# Designing a minibinder against a short-chain dehydrogenase

A binding site made entirely of loops offers a partner no regular helix or sheet to lie against. On this target, a short-chain dehydrogenase from Gammaproteobacteria, the loops display aromatic rings and prolines interspersed with serine, asparagine and glutamate. A binder must cover the nonpolar surfaces while leaving the polar groups either paired or open to water. Every structure and outcome described here comes from computational prediction, and none from measurement.

The target sequence is: MNKVIVIFGAGTGLSASVARLYGKQGYLVALVARNKEKLQLLSDDMSSNHIKSFTFIADLSKSEQVKMVISEIYDSLGHIDILYYAPNPRDTFIPANELTSELLIPKINLYLFGLINVIQEILPIFRKNNAGIILSAIGGSALEGFPYMSGLGPVMAASRNYLQALYKELNEENIHIGLLTISAQIINSENYKLTYQESSPFPSVHPDALAKMLRDIADDVTKLEVLYP

The starting design, an 84-residue minibinder, is: MKFEREVKIGGKEFRVVFDSIKNFVMFVFGVVKMYSSPENPVRLQHNDRKKILYVTHNGKTYRFDLNSEEGRNEALDLLEEIFR

Predicted structure:
Amino acid sequence: MNKVIVIFGAGTGLSASVARLYGKQGYLVALVARNKEKLQLLSDDMSSNHIKSFTFIADLSKSEQVKMVISEIYDSLGHIDILYYAPNPRDTFIPANELTSELLIPKINLYLFGLINVIQEILPIFRKNNAGIILSAIGGSALEGFPYMSGLGPVMAASRNYLQALYKELNEENIHIGLLTISAQIINSENYKLTYQESSPFPSVHPDALAKMLRDIADDVTKLEVLYP
Amino acid sequence: MKFEREVKIGGKEFRVVFDSIKNFVMFVFGVVKMYSSPENPVRLQHNDRKKILYVTHNGKTYRFDLNSEEGRNEALDLLEEIFR
């Protein structure tokens, strides 16, 4: 029986690289996102790489849809071995001095509550199997506040704290948590501009390299988090 | 605004192009995040409304008016010197 990875918030960039990396190792790939058209593009990419994938539509900010989609995945595939939760951030450029609670609520619902809800639904599955891996990625603004990045930094800091606690609680149950913190520009051929790269002191990195780092973290149960660079 | 310049920081060359003071500020904060250390500490203070940047290094505080091209160039000159 093939191992299963579920990609929550599937899209282009890092999540696609993670899906390809594990898919090429023989994992079945479950792709979860809101956007049907982007899911189809990603499904076509998996097929062109001879990767067996399955698509599921869900709004991860809605707890009832999280429950339903995880039940649907489990009924279709029979088990879950790895969950990857790192929806692509949107609207992150908000000065802290202009932040409002209303601006932050959708980000909390997706990046914090969605993470908690997914883990709570999958945790019984991992416990039944006496094995599981939780993978996520966050930005450097989660570790230290950075000007104009308060549209997501505070929420990712909260998610990091939650994952740290969970790691300490679950390690004896053979359930691992891996977290990659990225202080770099992620090269994406669709959205990447050369001039923007030249105006940043942070290094550029191909998402395939980040996916390999995530797998290395997944394979080393002695480490919760790695900071790139 | 349009501001572009070549800078050398931490042994790396950058061709920087900024179309806003906020993007310039993000670059400066990013440089300090990447290259400042306990052995060479740099502190930043920024008045976002007035666009005034303060850089503290070796107990001395420098002030730069980012509304002017001269102020932006002087700030980058200092960063180049601090992080040679």
């Amino acid at each position: 029986m093939n191992k299963v990875i579920v990609i929550f918030g599937a899209g282009t960039g890092l999540s696609a690289s993670v899906a390809r990396l594990y898919g090429k190792q023989g994992y079945l790939v479950a792709l979860v996102a809101r956007n049907k058209e982007k899911l189809q593009l990603l499904s076509d990419d998996m097929s062109s790489n001879h990767i067996k994938s399955f698509t599921f539509i869900a709004d991860l900010s809605k707890s009832e849809q999280v429950k339903m989609v995880i039940s649907e995945i489990y009924d279709s595939l029979g088990h879950i071995d790895i969950l990857y939760y790192a929806p692509n951030p949107r609207d992150t450029f908000i000065p802290a001095n202009e932040l409002t609670s209303e601006l932050l609520i959708p980000k909390i619902n997706l990046y914090l509550f969605g993470l908690i809800n997914v883990i709570q639904e999958i945790l019984p599955i991992f416990r039944k199997n006496n094995a599981g891996i939780i993978l996520s990625a966050i930005g450097g603004s989660a570790l230290e506040g950075f000007p104009y990045m308060s549209g997501l930094g505070p929420v990712m800091a909260a998610s990091r704290n939650y994952l740290q606690a969970l790691y300490k609680e679950l390690n004896e149950e053979n359930i691992h948590i891996g977290l990659l913190t990225i202080s770099a520009q992620i090269i994406n051929s669709e959205n990447y501009k050369l001039t923007y790269q030249e105006s940043s002191p942070f290094p550029s990195v191909h998402p395939d390299a980040l996916a390999k780092m995530l797998r290395d973290i997944a394979d080393d149960v002695t480490k919760l988090e790695v900071l790139y660079p | 605004m349009k501001f572009e310049r070549e800078v050398k920081i931490g042994g790396k060359e950058f061709r920087v192009v900024f179309d806003s003071i906020k993007n310039f500020v993000m670059f400066v904060f990013g440089v300090v995040k990447m290259y400042s250390s306990p052995e060479n500490p740099v502190r930043l203070q920024h008045n976002d409304r007035k666009k005034i940047l303060y850089v503290t290094h070796n107990g001395k505080t420098y002030r730069f008016d980012l509304n002017s091209e001269e102020g932006r160039n002087e700030a980058l000159d200092l960063l180049e010197e601090i992080f040679r």

Each mutant is built from, and compared with, the best design so far, called the template.

1. Gly30Ala adds a methyl group to the binder's first helix, where glycine only grazes target Phe146, Pro201 and Phe202. The mutant is a poorer predicted binder and is set aside. Ala30 rests against Pro201 and Phe202, but binder Val17, in the second strand, loses its backbone hydrogen bond to target Ser199. Even a methyl group may hold the target loop away from that strand.

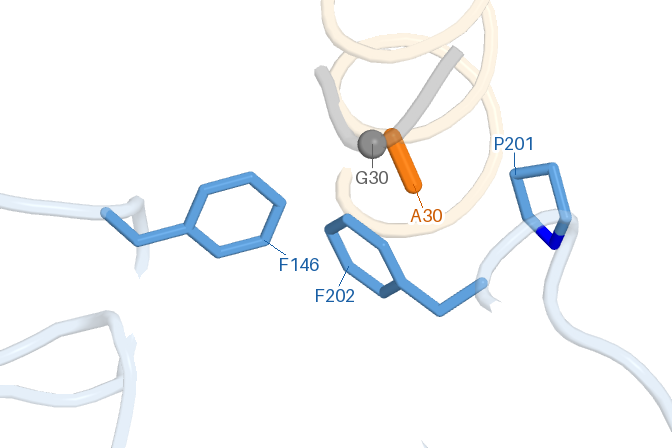
Gly30Ala beside target Phe146, Pro201 and Phe202, with the old side chain in gray, the new in orange and target residues in blue. In every panel, a dashed line is a polar contact in that particular model; the text goes by what most predictions agree on, which may be fewer bonds.

2. Asp48Ser shortens a binder loop residue that hydrogen-bonds to target Asn97 and Tyr148 and also lies against the tyrosine. By the score, the result is far inferior. Serine keeps only the bond to Asn97. Elsewhere, binder His46 gains contact with Tyr148, while binder Lys22 leaves target Phe93. The hydroxyl probably cannot bridge two target loops as the carboxylate does.

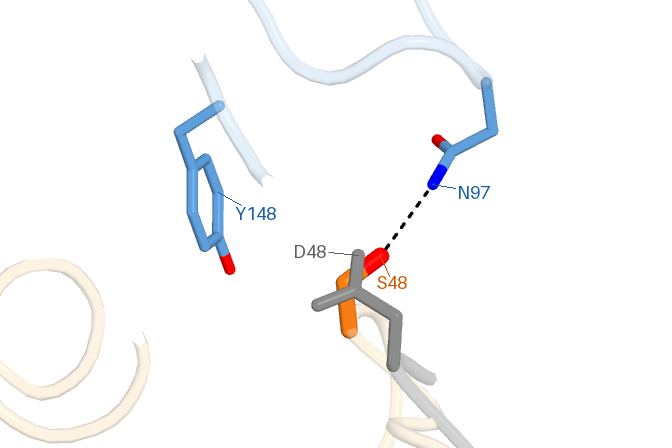
Asp48Ser with target Asn97 and Tyr148.

3. Phe27Leu replaces a ring in the binder's first helix that lies along target Ser199, Ser200 and Pro201. This is a much poorer predicted binder. Leucine contacts Pro201 and Phe202 but neither serine, and binder Lys22 and Lys33 lose their respective contacts with target Phe93 and Phe202. Hydrophobicity alone seems insufficient, since the broad, flat ring covers a stretch of loop that leucine does not.

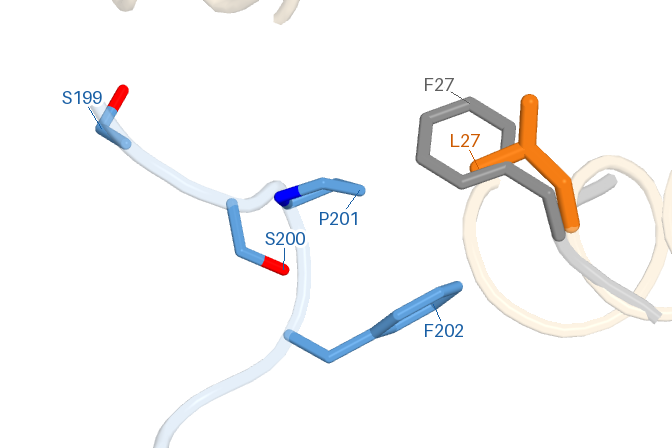
Phe27Leu with target Ser199, Ser200, Pro201 and Phe202.

4. Phe29Ile puts a β-branched side chain in the binder's first helix, in place of a ring that meets target Phe146 and Pro147. The mutant is far inferior by the score. The prediction cannot place it reliably on the target, so its contacts cannot be described. Aromatic rings generally pair well with other rings and with proline, and losing both pairings is a plausible cause.

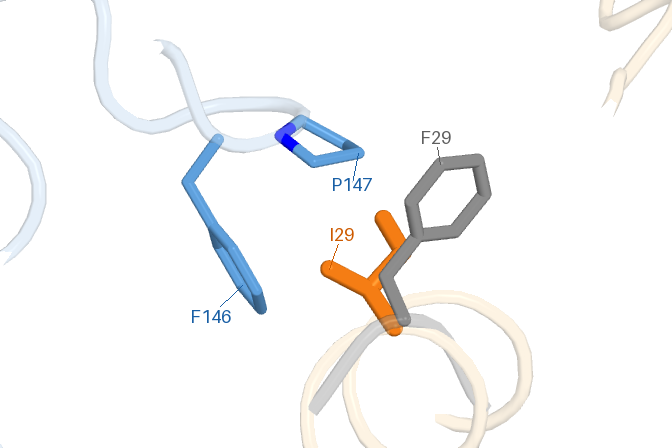
Phe29Ile, superimposed on the template's pose, with target Phe146 and Pro147.

5. Asp48Asn preserves the size but removes the charge of the binder residue linking target Asn97 and Tyr148. It gives a much poorer predicted binder. Asn48 makes neither hydrogen bond and only brushes Tyr148, and binder Lys22 again parts from target Phe93. An amide replaces one hydrogen-bond acceptor with a donor, which may make it unable to serve both partners.

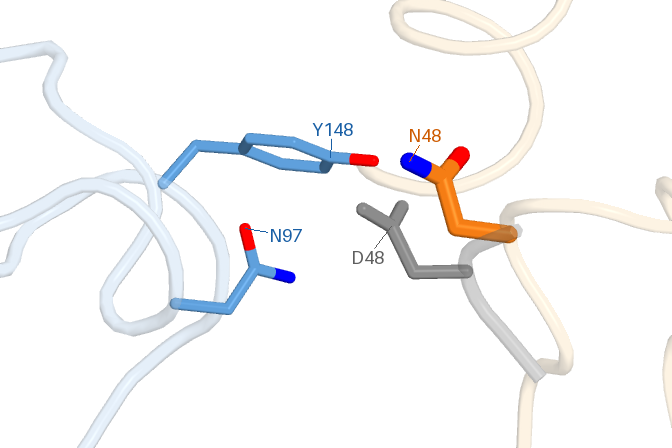
Asp48Asn with target Asn97 and Tyr148.

6. Lys22Arg changes a basic residue in the binder's first helix that rests on target Phe93 and Tyr148. The mutant is a better predicted binder and becomes the template. Arg22 lies against target Pro95 and Tyr148 and forms a salt bridge with Glu98. Its greater reach and flat guanidinium group probably let it pair with the acid while still covering nonpolar surface.

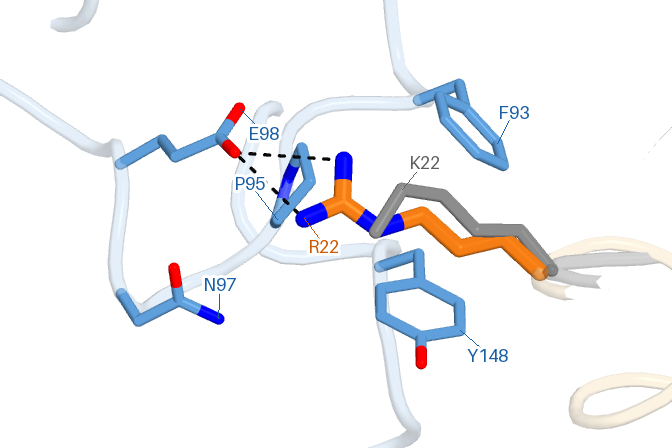
Lys22Arg with target Phe93, Pro95, Asn97, Glu98 and Tyr148.

7. Gly30Asn places a polar side chain where the binder helix passes lightly over target Phe146, Pro201 and Phe202. The score rates it far inferior to the new template. Asn30 meets both phenylalanines, but the binder loses the Val17 hydrogen bond and the Phe27 contact to target Ser199, along with the Val31 contact to Pro201. As with alanine, added volume appears to disturb the neighboring fit.

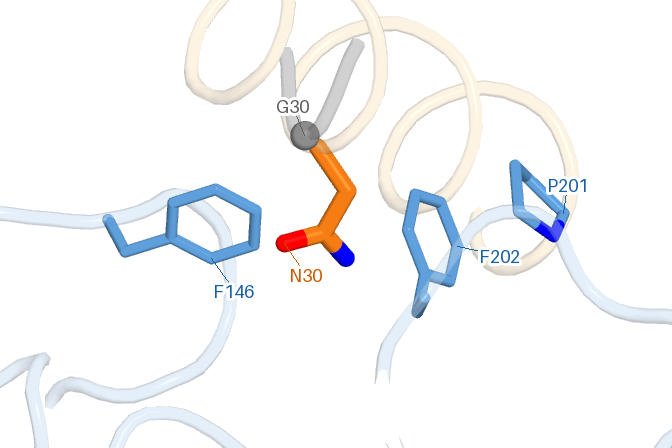
Gly30Asn with target Phe146, Pro201 and Phe202.

8. Gly30Met substitutes a flexible, nonpolar chain for the same glycine, which skims target Phe146, Pro201 and Phe202. A much poorer predicted binder results. Met30 contacts the two rings, while binder Val17 loses its bond to target Ser199 and binder Phe27 leaves Ser200. Methionine is chemically well matched to aromatic neighbors, so the difficulty is more likely one of space than of polarity.

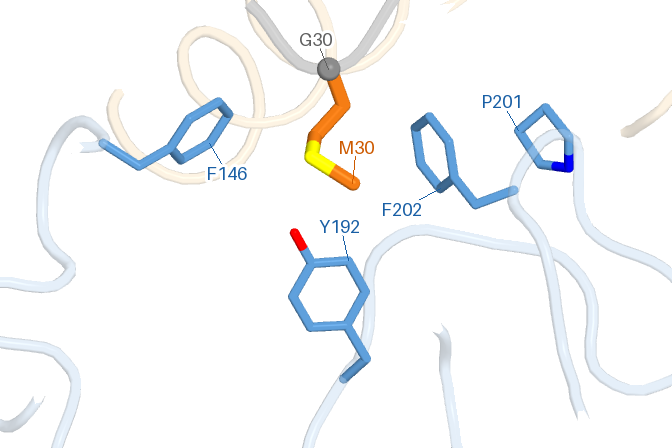
Gly30Met with target Phe146, Tyr192, Pro201 and Phe202.

9. His46Met alters the binder's third strand, where the template's histidine hydrogen-bonds to target Tyr148. This mutant is superior by the score, and the template now carries Lys22Arg/His46Met. Methionine gives up the hydrogen bond and makes only marginal contact with the tyrosine. The contacts do not explain the gain.

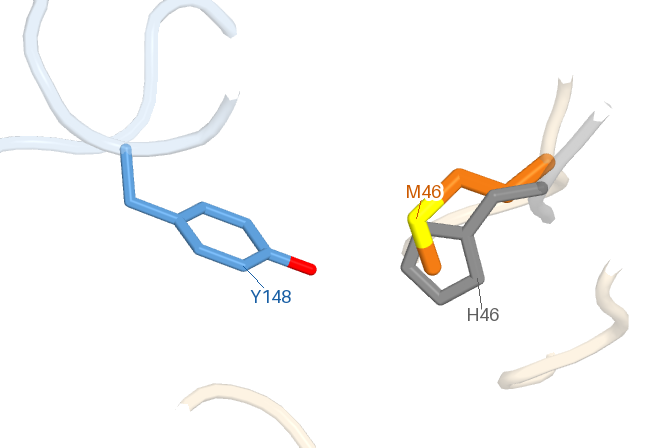
His46Met with target Tyr148.

10. Gly30Val introduces a compact, branched side chain at the binder's glancing contact with target Phe146, Pro201 and Phe202. The mutant is a far poorer predicted binder. Val30 presses on both rings, and binder Phe14 and Met46 gain contacts with target Ser199 and Tyr148, respectively. However, binder Val17 and Phe27 lose their interactions with Ser199, and binder Met26 separates from Phe146. The new contacts apparently cannot compensate for those displaced.

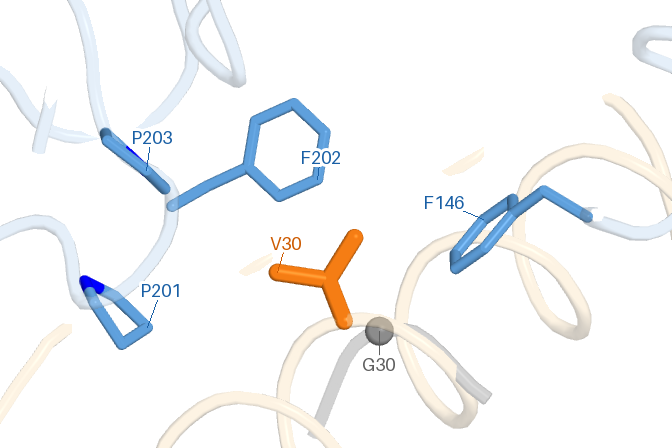
Gly30Val with target Phe146, Pro201, Phe202 and Pro203.

11. Gly30Leu installs a helix-forming residue in place of the glycine that lightly touches target Phe146, Pro201 and Phe202. It is far inferior by the score. Leu30 settles against Phe202 alone, binder Phe27 loses target Ser199 and Ser200, and the Val17 hydrogen bond disappears again. Any benefit to the binder helix seems outweighed by crowding at the interface.

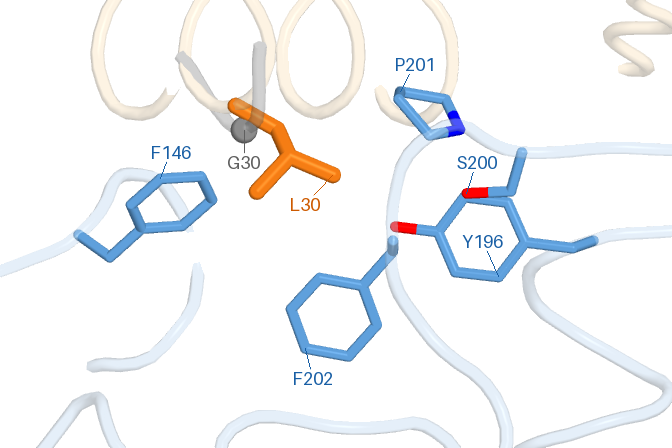
Gly30Leu with target Phe146, Tyr196, Ser200, Pro201 and Phe202.

12. Phe27Gln exchanges the binder ring spanning target Ser199, Ser200 and Pro201 for a polar amide. This design is a much poorer predicted binder. Gln27 rests only on target Phe202. Binder Val16 gains contact with Pro201, but Val17 loses its bond to Ser199 and binder Lys33 leaves target Phe146 and Phe202. Like leucine, glutamine fails to cover the serines, which suggests that the ring's shape is what matters.

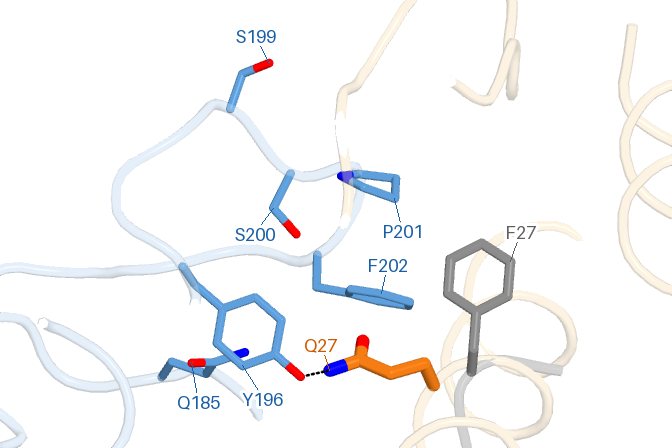
Phe27Gln with target Gln185, Tyr196 and Ser199 through Phe202.

13. Val17His changes the residue in the binder's second strand whose backbone hydrogen-bonds to target Ser199. The mutant is about equal by the score, so the template keeps valine. His17 makes the same bond. A main-chain interaction can survive a very different side chain, presumably as long as the strand stays in place.

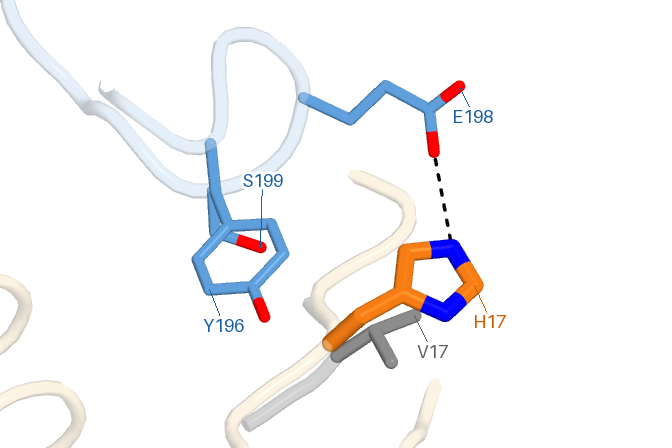
Val17His with target Tyr196, Glu198 and Ser199.

14. Met34Phe brings a ring into the binder's first helix, where methionine lies against target Pro201 and Phe202. The outcome is a poorer predicted binder. Although larger, Phe34 scarcely reaches Pro201 and no longer rests on Phe202. A flexible chain can probably follow this surface more closely than a rigid ring can.

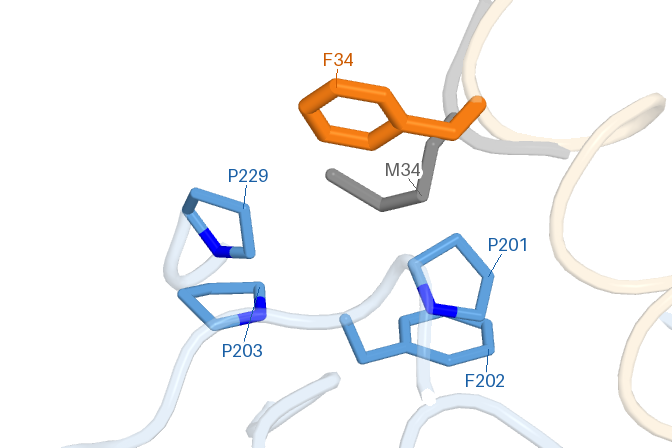
Met34Phe with target Pro201, Phe202, Pro203 and Pro229.

15. Arg22Ile puts a short hydrocarbon in place of the binder arginine, which in this template contacts target Phe93, Pro95 and Tyr148 and pairs with Glu98. By the score, the mutant is inferior, and arginine stays. Ile22 retains Phe93 and Tyr148 but loses Pro95 and the salt bridge. Its contacts match those of the original lysine, supporting the inference that arginine's advantage lies in reaching Pro95 and Glu98.

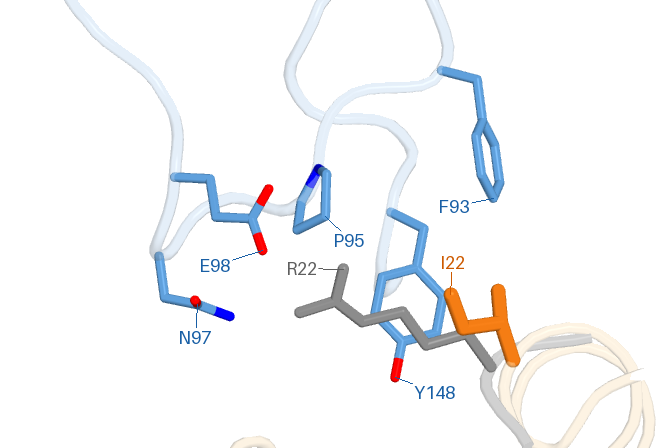
Arg22Ile with target Phe93, Pro95, Asn97, Glu98 and Tyr148.

16. Phe27Leu, now made in the Lys22Arg/His46Met template, again replaces the ring that covers target Ser199, Ser200 and Pro201. It yields a far poorer predicted binder. Leucine once more contacts only Pro201 and Phe202, while binder Val17 loses its hydrogen bond and binder Lys33 parts from target Phe146 and Phe202. Agreement between the two backgrounds suggests that the ring helps seat this whole loop.

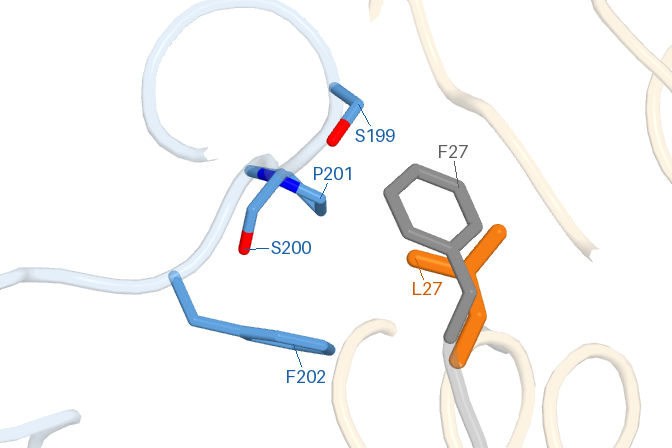
Phe27Leu in the later template, with target Ser199 through Phe202.

17. Asp48Asn is also revisited in this template, where the aspartate still hydrogen-bonds to target Asn97 and Tyr148 and leans on the latter. The mutant proves far inferior by the score. This time asparagine keeps both interactions with Tyr148, but it misses Asn97, and binder Arg22 loses target Pro95 and its salt bridge to Glu98. Neither serine nor asparagine holds both hydrogen-bond partners, and each disturbs binder position 22, so aspartate may steady the target loop that this position contacts.

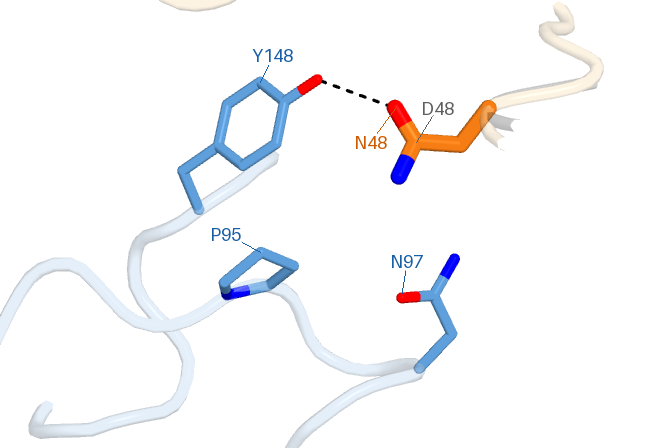
Asp48Asn in the later template, with target Pro95, Asn97 and Tyr148.

18. Arg15Gln removes a charge from the binder's second strand, at a residue whose backbone hydrogen-bonds to target Ser199. The mutant is a comparable predicted binder, and the template is retained. Gln15 makes only slight contact with Ser199. Neither the charge nor this particular bond appears to contribute much.

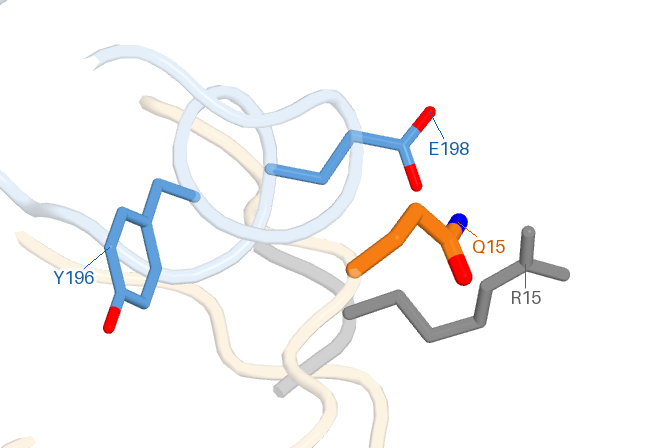
Arg15Gln with target Tyr196 and Glu198.

The best design overall is Lys22Arg/His46Met. It is a far better predicted binder than the starting design, and its interface is modelled with confidence.

Its sequence is: MKFEREVKIGGKEFRVVFDSIRNFVMFVFGVVKMYSSPENPVRLQMNDRKKILYVTHNGKTYRFDLNSEEGRNEALDLLEEIFR

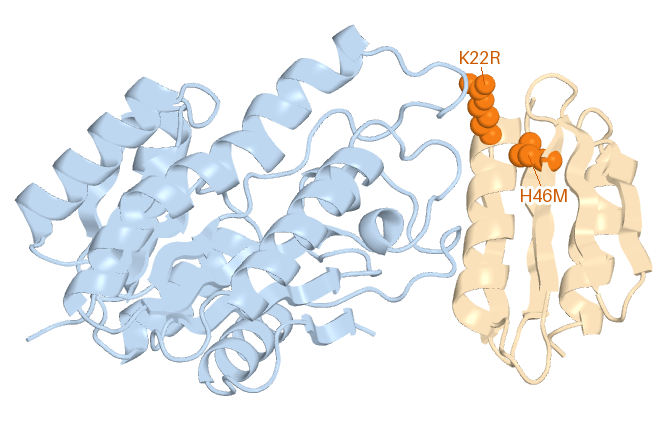
The final complex, with the target in pale blue, the binder in pale orange and the side chains introduced by Lys22Arg/His46Met as orange spheres.

For this target, the predictions favor a binder helix with a closely fitted nonpolar face. Phenylalanine is preferred at binder position 27, along target Ser199 to Pro201, and at position 29, against target Phe146 and Pro147. Flexible methionine is preferred to phenylalanine at position 34. Position 30 is best left as glycine, because every side chain tried there adds local contact but costs the backbone hydrogen bond from binder Val17 to target Ser199. Binder Met26, which lies among the target's rings, and Lys33, which pairs with target Glu144, also belong to the modelled interface, although neither is varied here.

Among the polar contacts, the predictions favor aspartate at binder position 48, bridging target Asn97 and Tyr148, and arginine at position 22, reaching target Glu98. Methionine is favored over histidine at binder position 46 for reasons that remain unclear, while strand positions 15 and 17 tolerate the substitutions tried. The changes to avoid are adding bulk at position 30, removing either ring at 27 or 29, and neutralizing position 48.